Scientist: The target is the chemotaxis protein CheW from an unclassified Planctomycetota bacterium.

Target sequence: MSSDNSTTTPAVEKLAGKYLTFRIGEEEYGLEILKVREIIGLMDITPVPRTPVSIRGVINLRGRIIPVLNLRVKFEMSAIEDTDETCIIVVETSSDGVANQMGILVDTVSEVLDIVVDELEPTPSFGEGVDSDFILGIAKCKGSVKILLNTERILDTDGLRTLNEAS

Starting minibinder sequence: SGEEEEYEEDVMEFVKRMPPEKLEELVRNARNFLEQVPEDVTNSIFAYIRLFLKYVIKAYEKLKAEEEEEQ

Here is the predicted structure of the unmutated complex.
């Protein structure tokens, strides 16, 4: 029977590292810093017709068209008006092997934290009623809980409708 | 297809409402986007934006052709 000191799964150990933390509502979240390209304030967002409401639109960032996801809407929170603290976190996705950038609209950005294994817990299994598909895990540090997000999962929208779907 | 025609009309309305300077910029950036993001991209958001931008360019070219015919 293997009884070395390790009861932690390898997935939890791989979550340790640096995270950009930010707030949506009263909750704090974290994104892997290696996925973050830059943080910008609000700029003109061009709405795109017939997108899901969670897609705020597109921005032109130095000649690149970048879709902007509204995390409040994706998390089914009440919409709020933008403030001078509202930010767009530009992240890079590597799905499909093409480096594509996407913006994530958040209420405010906090700080970069170095999260260690002792501070991490795996995502609890809640069953139905809580969609944890986009949660990597939970960190308890600096006296608060931070919800660590899977960047690729939060950027993938279920139910996005295109012109080729029949009504 | 009826849905394709409705979408094309929606995109044309969008394009007609844009200020001309912003439309020119969007079209340039749309062409760059289409070169960088492949037609077979599997991420649904990027696939949808790619499709939207193809229709933006198509609408823009129709408007430019109509302007030349009116001369």
């Amino acid at each position: 029977m293997s009884s070395d000191n390790s009861t932690t799964t390898p997935a939890v150990e791989k979550l340790a590292g640096k995270y950009l933390t930010f707030r949506i509502g009263e909750e704090e979240y974290g994104l892997e810093i290696l996925k973050v390209r830059e943080i910008i304030g609000l700029m003109d967002i061009t709405p795109v017709p017939r997108t899901p409401v969670s897609i705020r639109g597109v921005i032109n960032l130095r000649g690149r068209i970048i879709p902007v996801l509204n995390l409040r809407v994706k998390f089914e929170m009440s919409a709020i008006e933008d403030t001078d603290e509202t930010c767009i976190i530009v992240v890079e996705t590597s799905s499909d092997g093409v480096a594509n950038q996407m913006g994530i609209l958040v209420d405010t950005v906090s700080e970069v934290l170095d999260i260690v294994v002792d501070e991490l817990e795996p995502t609890p299994s809640f069953g139905e009623g809580v969609d944890s598909d986009f949660i990597l895990g939970i960190a308890k540090c600096k006296g608060s809980v931070k919800i660590l997000l899977n960047t690729e999962r939060i950027l993938d929208t279920d139910g996005l409708r295109t012109l080729n779907e029949a009504s | 297809s009826g849905e394709e025609e409705e979408y094309e009309e929606d995109v044309m309305e969008f394009v007609k409402r844009m200020p001309p300077e912003k439309l020119e910029e969007l079209v340039r950036n749309a062409r760059n986007f289409l070169e960088q993001v492949p037609e077979d991209v599997t991420n649904s958001i990027f696939a949808y934006i790619r499709l939207f931008l193809k229709y933006v360019i198509k609408a823009y070219e129709k408007l430019k052709a109509e302007e030349e015919e009116e001369q």

Colleague: All structures and binding effects here are computed, not measured, and may be mistaken.

Scientist: The first trial is N29->A + T42->P. In the binder's second helix, N29 hydrogen-bonds to target N60 and rests against G63 and I65, while T42, in a loop, hydrogen-bonds to target D96. What happens?

Colleague: The pair is predicted to stabilize the complex and gives the best design so far. A29 still meets G63 and I65, but those hydrogen bonds go, as does one from binder E25 to N60. Proline may stiffen the loop and alanine favors helices, though neither edit is isolated.

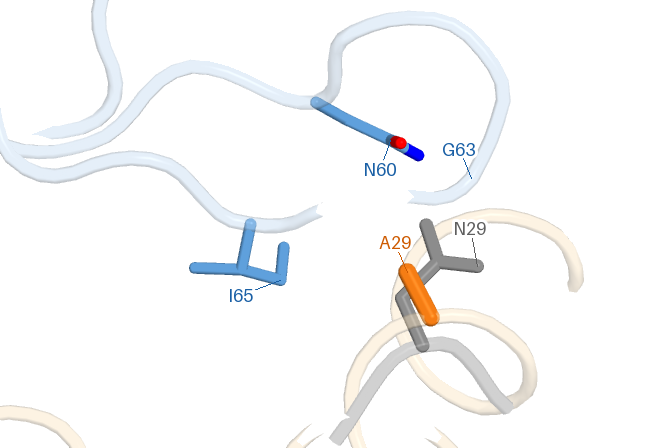
N29->A beside target N60, G63 and I65, with the old side chain gray, the new one orange and target residues blue. Dashes in these pictures mark polar contacts in a single prediction; the discussion ignores those that don't recur across predictions.

Scientist: With both edits kept, what about L53->P? This leucine in the third helix lies against target I65.

Colleague: That is predicted to destabilize the complex severely, and it is dropped. No reliable binding arrangement emerges. Proline lacks the backbone hydrogen a helix needs, so it probably distorts this one.

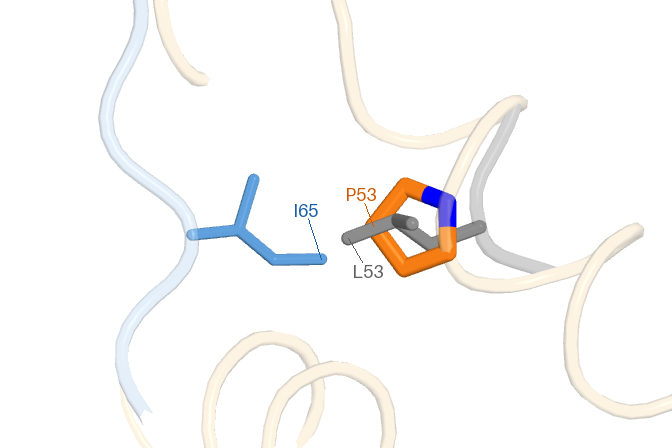
L53->P near target I65.

Scientist: And F52->W, next door, where the phenylalanine touches target V48 and P49?

Colleague: Tryptophan is predicted to stabilize the complex, so it joins the best design so far. It keeps those neighbors and reaches target T46 and V58, while binder N32 gains a hydrogen bond to the backbone of target G63. The larger ring probably covers this mostly nonpolar patch more fully.

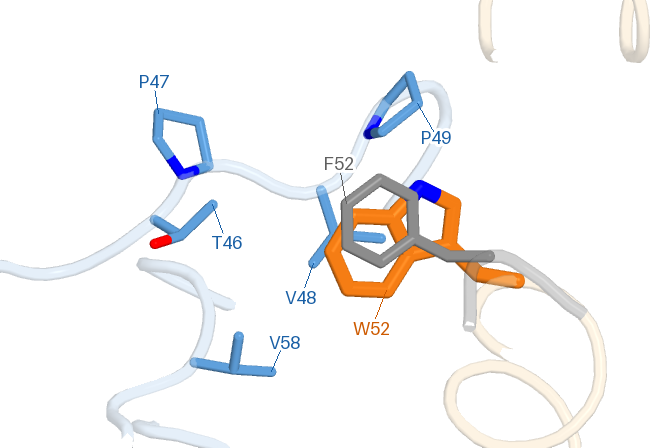
F52->W among target T46, P47, V48, P49 and V58.

Scientist: Next is F33->I + S44->H. F33, in the second helix, touches target I65, and S44, in the third, touches target T157.

Colleague: Together they are predicted to destabilize the complex, and neither stays. I33 meets target R64 and I65, and H44 meets L160. However, binder I49 leaves target P67, L53 leaves I65, and N32 loses its hydrogen bond. The third helix may sit less snugly, through either edit.

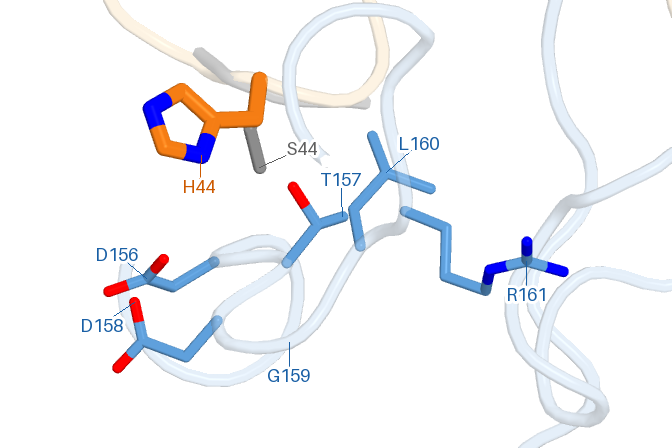
S44->H beside the target stretch from D156 to R161.

Scientist: How does I49->Y + L53->W fare? Along the third helix, I49 contacts target V48, V58 and P67, and L53 contacts I65.

Colleague: Predicted stability hardly moves, so the best design so far stands. Y49 adds target T51 to its neighbors, and W53 adds V58. There seems to be room for both rings, but the extra contact brings no evident benefit.

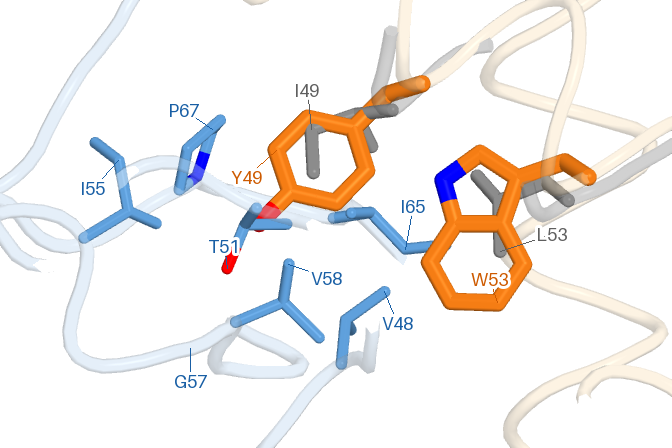
I49->Y + L53->W with target V48, T51, V58, I65 and P67.

Scientist: What of E25->R + I49->V? E25, in the second helix, only grazes target N60, and I49 sits against V48, V58 and P67.

Colleague: The complex is predicted to be about as stable as before, and the edits are left out. R25 also just brushes N60. V49 loses V48 but holds V58 and P67, which may be the packing that matters here.

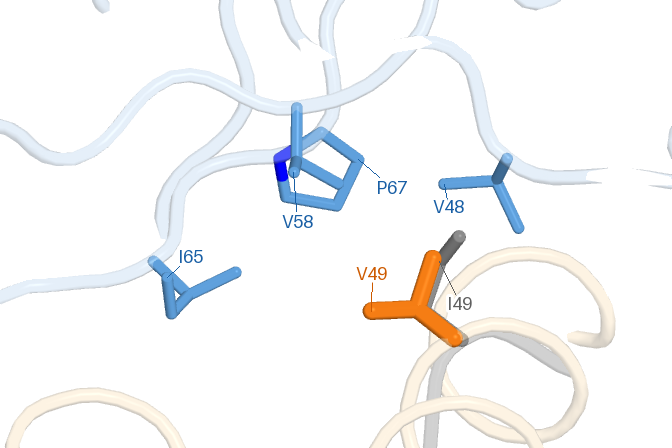
I49->V near target V48, V58, I65 and P67.

Scientist: Then F14->Q + Y48->L. F14, in the first helix, touches target T46. Y48, in the third, lies against target V48, T51, L160 and L163 and hydrogen-bonds to the backbone of P49.

Colleague: These edits are predicted to stabilize the complex, and both enter the best design so far. Q14 hydrogen-bonds to the backbone of target P47, and L48 keeps only T51. Binder K22 gains a hydrogen bond to target T46, while binder N32 and N43 lose theirs to the target backbone. Glutamine may suit this loop's exposed backbone and leucine favors helices, but the contacts don't settle which edit helps.

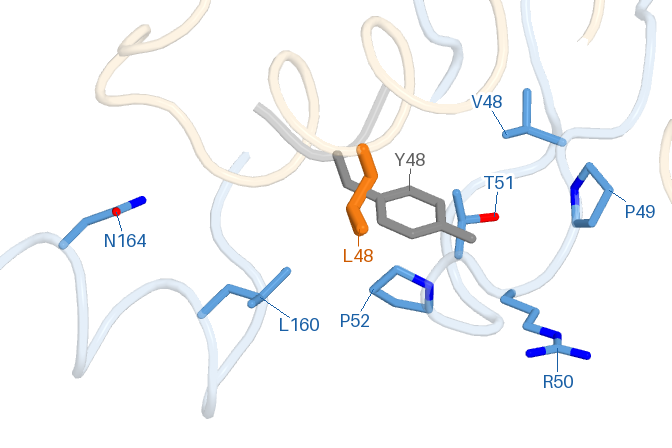
Y48->L beside target V48 through P52, L160 and N164.

Scientist: What about D10->N + A29->I? D10, in the first helix, forms a salt bridge with target R50, and A29 touches G63 and I65.

Colleague: No real change in stability is predicted, and neither is adopted. N10 gives up the bridge and skims target P49, while I29 adds contact with N60. Either the effects offset each other or both are small.

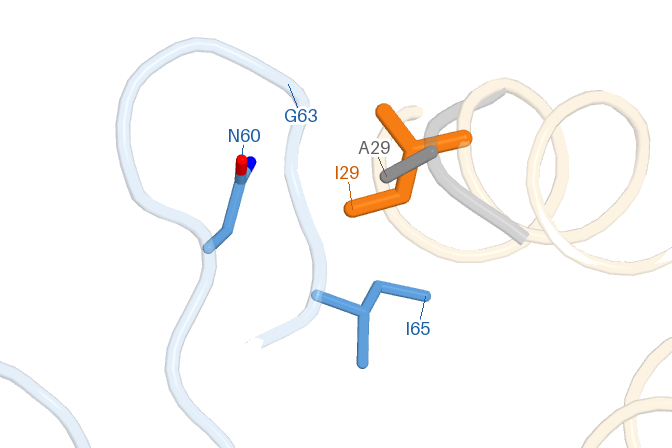
A29->I with target N60, G63 and I65.

Scientist: And Q14->M alone, where the glutamine hydrogen-bonds to the backbone of target P47?

Colleague: It comes out about level in predicted stability, so Q14 stays. Methionine rests on target P49 instead, and binder K22 loses its hydrogen bond to T46. Nonpolar contact can apparently stand in for these polar links.

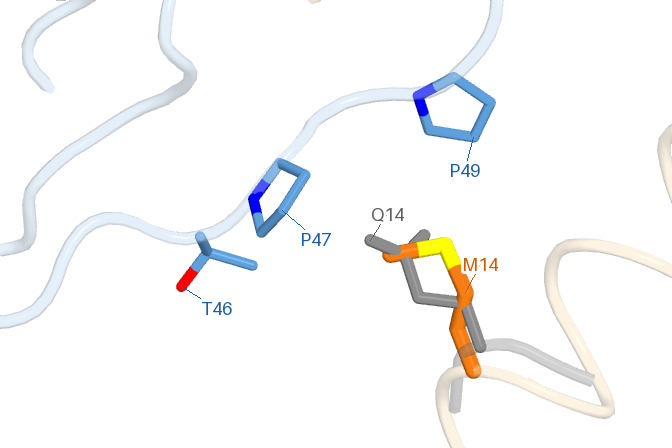
Q14->M near target T46, P47 and P49.

Scientist: How about S44->Q? In the best design so far, that serine touches target L160.

Colleague: Glutamine is predicted to leave stability much the same and isn't kept. It contacts target T157 instead, suggesting that the particular neighbor matters little.

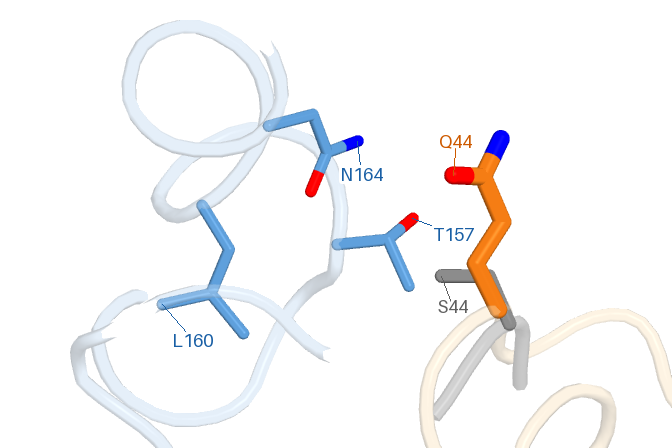
S44->Q beside target T157, L160 and N164.

Scientist: Now D10->G + P42->E. D10 pairs with target R50, and the loop's P42 now leans on target D96.

Colleague: The prediction is essentially unchanged, so both are set aside. G10 has no lasting target contact, and E42 only grazes target R161. Neither the salt bridge nor the proline looks essential in this design.

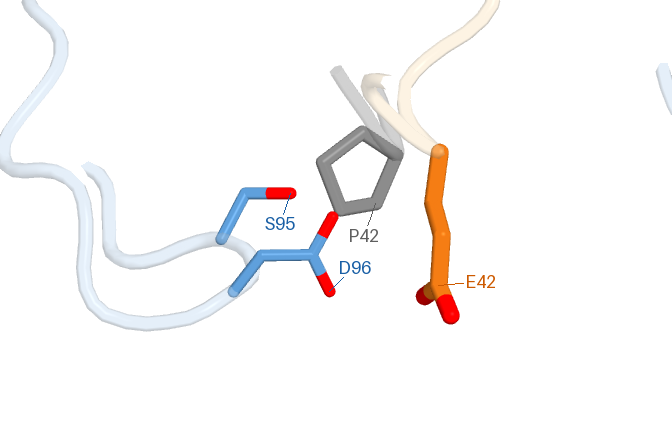
P42->E near target S95 and D96.

Scientist: What does E3->D + K22->V do? E3, in the first helix, brushes target R50. K22, in the second, forms a salt bridge with target D44 and both touches and hydrogen-bonds to T46.

Colleague: It is predicted neither to stabilize nor to destabilize the complex appreciably, and the best design so far remains. D3 makes a backbone hydrogen bond with R50, while V22 loses steady contact. The lysine's links may be worth little because water competes for them, or D3 may compensate.

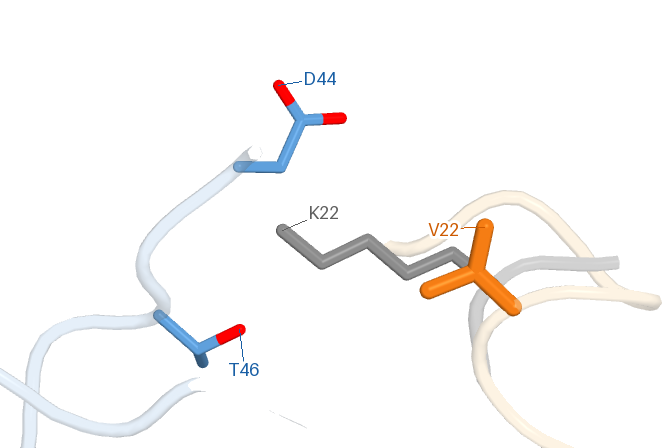
K22->V beside target D44 and T46.

Scientist: Take E6->R + L53->Q. E6, in the first helix, has a salt bridge to target R50, and L53 lies against I65.

Colleague: This combination is predicted to destabilize the complex and is discarded. R6 puts a positive charge near R50. Q53 still touches I65, but binder F33 no longer does. Charge repulsion or a polar amide against a nonpolar side chain could each be responsible.

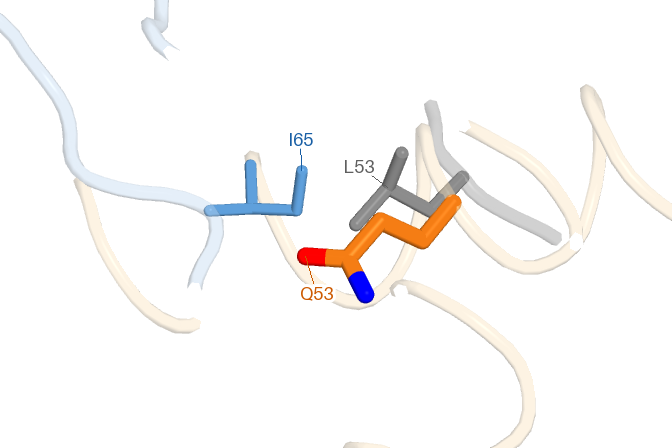
L53->Q near target I65.

Scientist: And N43->H + L53->Y? N43, in the loop, has no lasting target contact, while L53 has I65.

Colleague: A large destabilization of the complex is predicted, so neither carries forward. The binder finds no dependable placement, leaving no contacts to explain it. Since tryptophan was tolerated at 53 alongside Y49, bulk alone is a poor explanation, and H43 may be involved.

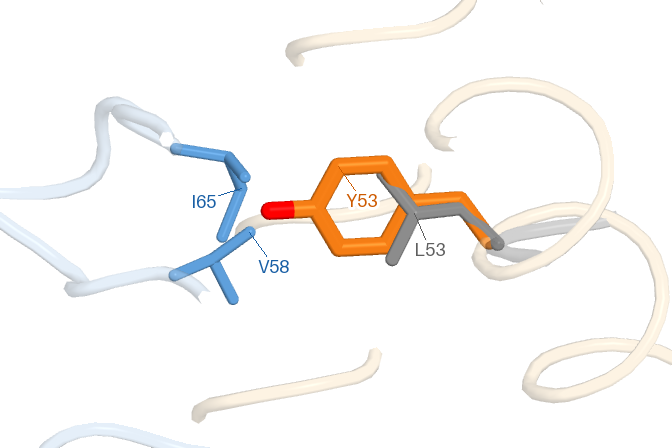
L53->Y laid onto the earlier design's pose, with target V58 and I65.

Scientist: What about F46->M in the third helix? The ring sits against target P67, N100 and M102.

Colleague: Predicted stability is about equal, and F46 is retained. Methionine keeps P67 and N100 but loses M102, so a flexible nonpolar chain seems an adequate substitute for the ring.

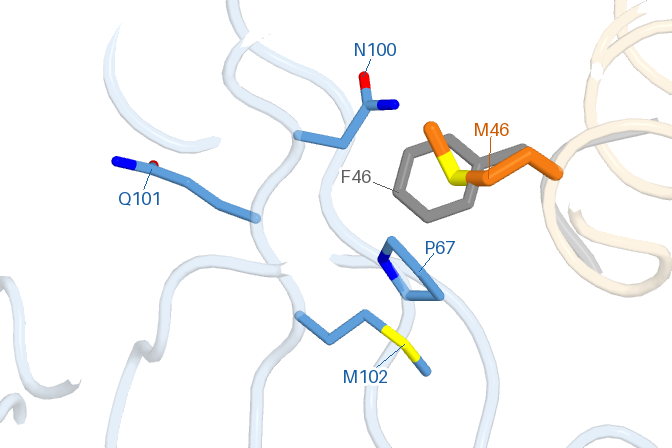
F46->M among target P67, N100, Q101 and M102.

Scientist: Next, Q14->R + K22->E. Q14 hydrogen-bonds to the backbone of target P47, and K22 engages D44 and T46.

Colleague: The two are predicted to destabilize the complex and aren't taken up. R14 rests on target P49, E22 has no steady partner, and binder D10 loses its bridge to R50. Each of these links could be lost in earlier trials, so the cost may come from losing them together, or from new charges facing like charges on target D44 and R50.

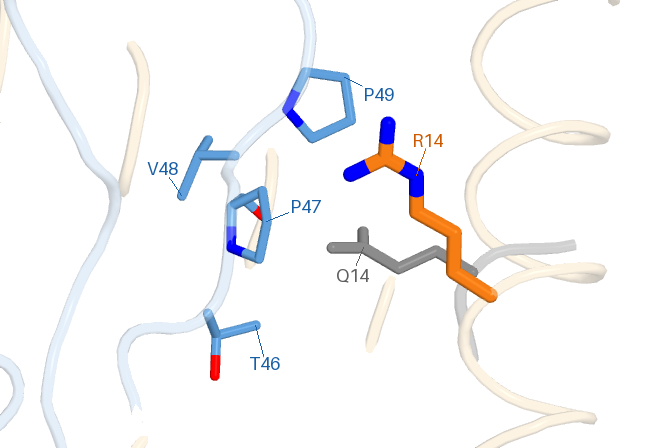
Q14->R beside target T46, P47, V48 and P49.

Scientist: How does W52->A turn out? The tryptophan covers target T46, V48, P49 and V58.

Colleague: Alanine is predicted to destabilize the complex greatly, so W52 stays. A52 only skims target V48, P49 and T51. The binder shifts, and its Y7, Q14 and K22 lose contacts along that target loop. The ring likely anchors the whole arrangement.

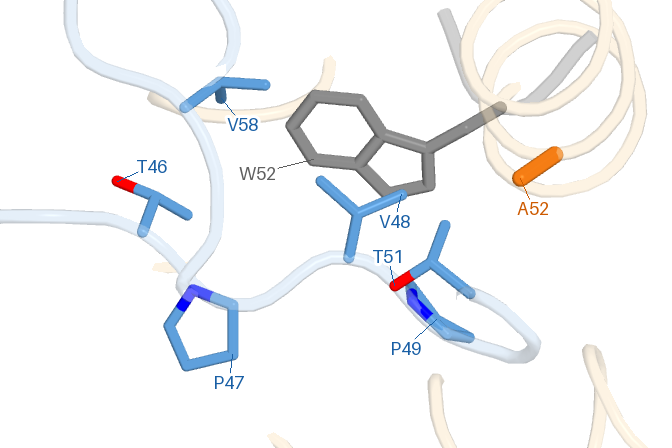
W52->A with target T46, P47, V48, P49, T51 and V58.

Scientist: And A30->M + W52->I? A30, in the second helix, just brushes target I65, and W52 spans T46, V48, P49 and V58.

Colleague: Here the predicted result is a far less stable complex, and both edits are dropped. No trustworthy bound structure appears. Isoleucine probably cannot replace the broad ring, although M30 could contribute too.

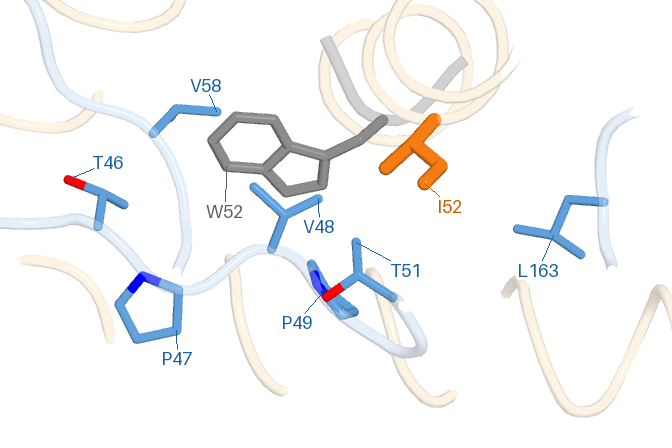
W52->I with target T46, V48, P49, V58 and L163.

Scientist: What about F33->E, where the ring touches target I65?

Colleague: It makes little predicted difference and isn't adopted. E33 hardly reaches I65, and the third helix trades some contacts, with binder I49 gaining target V48 and losing P67. The ring at 33 appears dispensable.

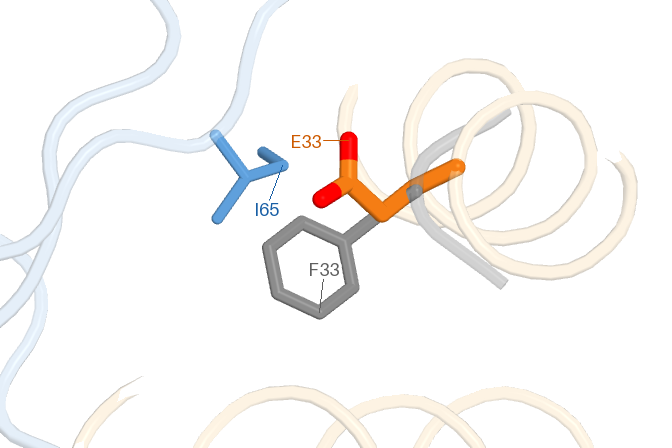
F33->E near target I65.

Scientist: Which design is best overall?

Colleague: The one carrying F14->Q + N29->A + T42->P + Y48->L + F52->W. It is predicted to form a much more stable complex than the starting design, with a confidently modelled interface.

Final sequence: SGEEEEYEEDVMEQVKRMPPEKLEELVRAARNFLEQVPEDVPNSIFALIRLWLKYVIKAYEKLKAEEEEEQ

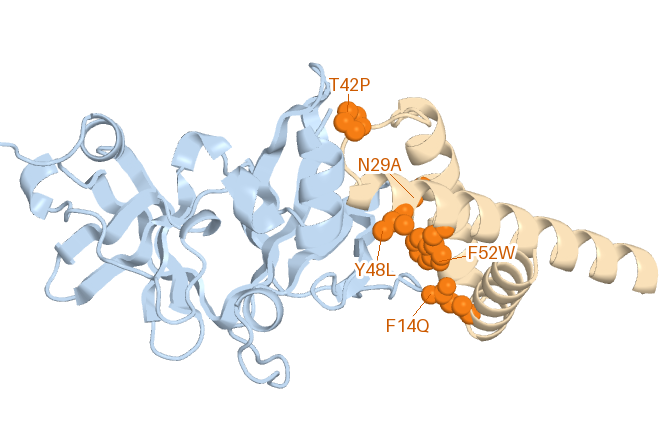
The whole final complex, with the target pale blue, the binder pale orange and side chains that differ from the start as orange spheres.

Scientist: So what does this target want from a binder?

Colleague: The predictions favor a nonpolar face on the third helix, anchored by tryptophan at 52 against target T46, V48, P49 and V58. Beside it, binder I45, F46 and I49 gather around target P67, and L53 covers I65. Position 46 accepts methionine, and 49 accepts valine or tyrosine in the combinations tried. Leucine at 48, glutamine at 14, alanine at 29 and proline at 42 belong to favored pairs, without individual credit.

Around that core, binder E6 and D10 pair with target R50, and K22 with D44, though the bridges from 10 and 22 look individually expendable. The predictions argue most clearly against alanine at 52 and proline at 53. From paired edits, they also caution against isoleucine at 52, glutamine or tyrosine at 53, histidine at 43 or 44, and placing like charges opposite target R50 or D44.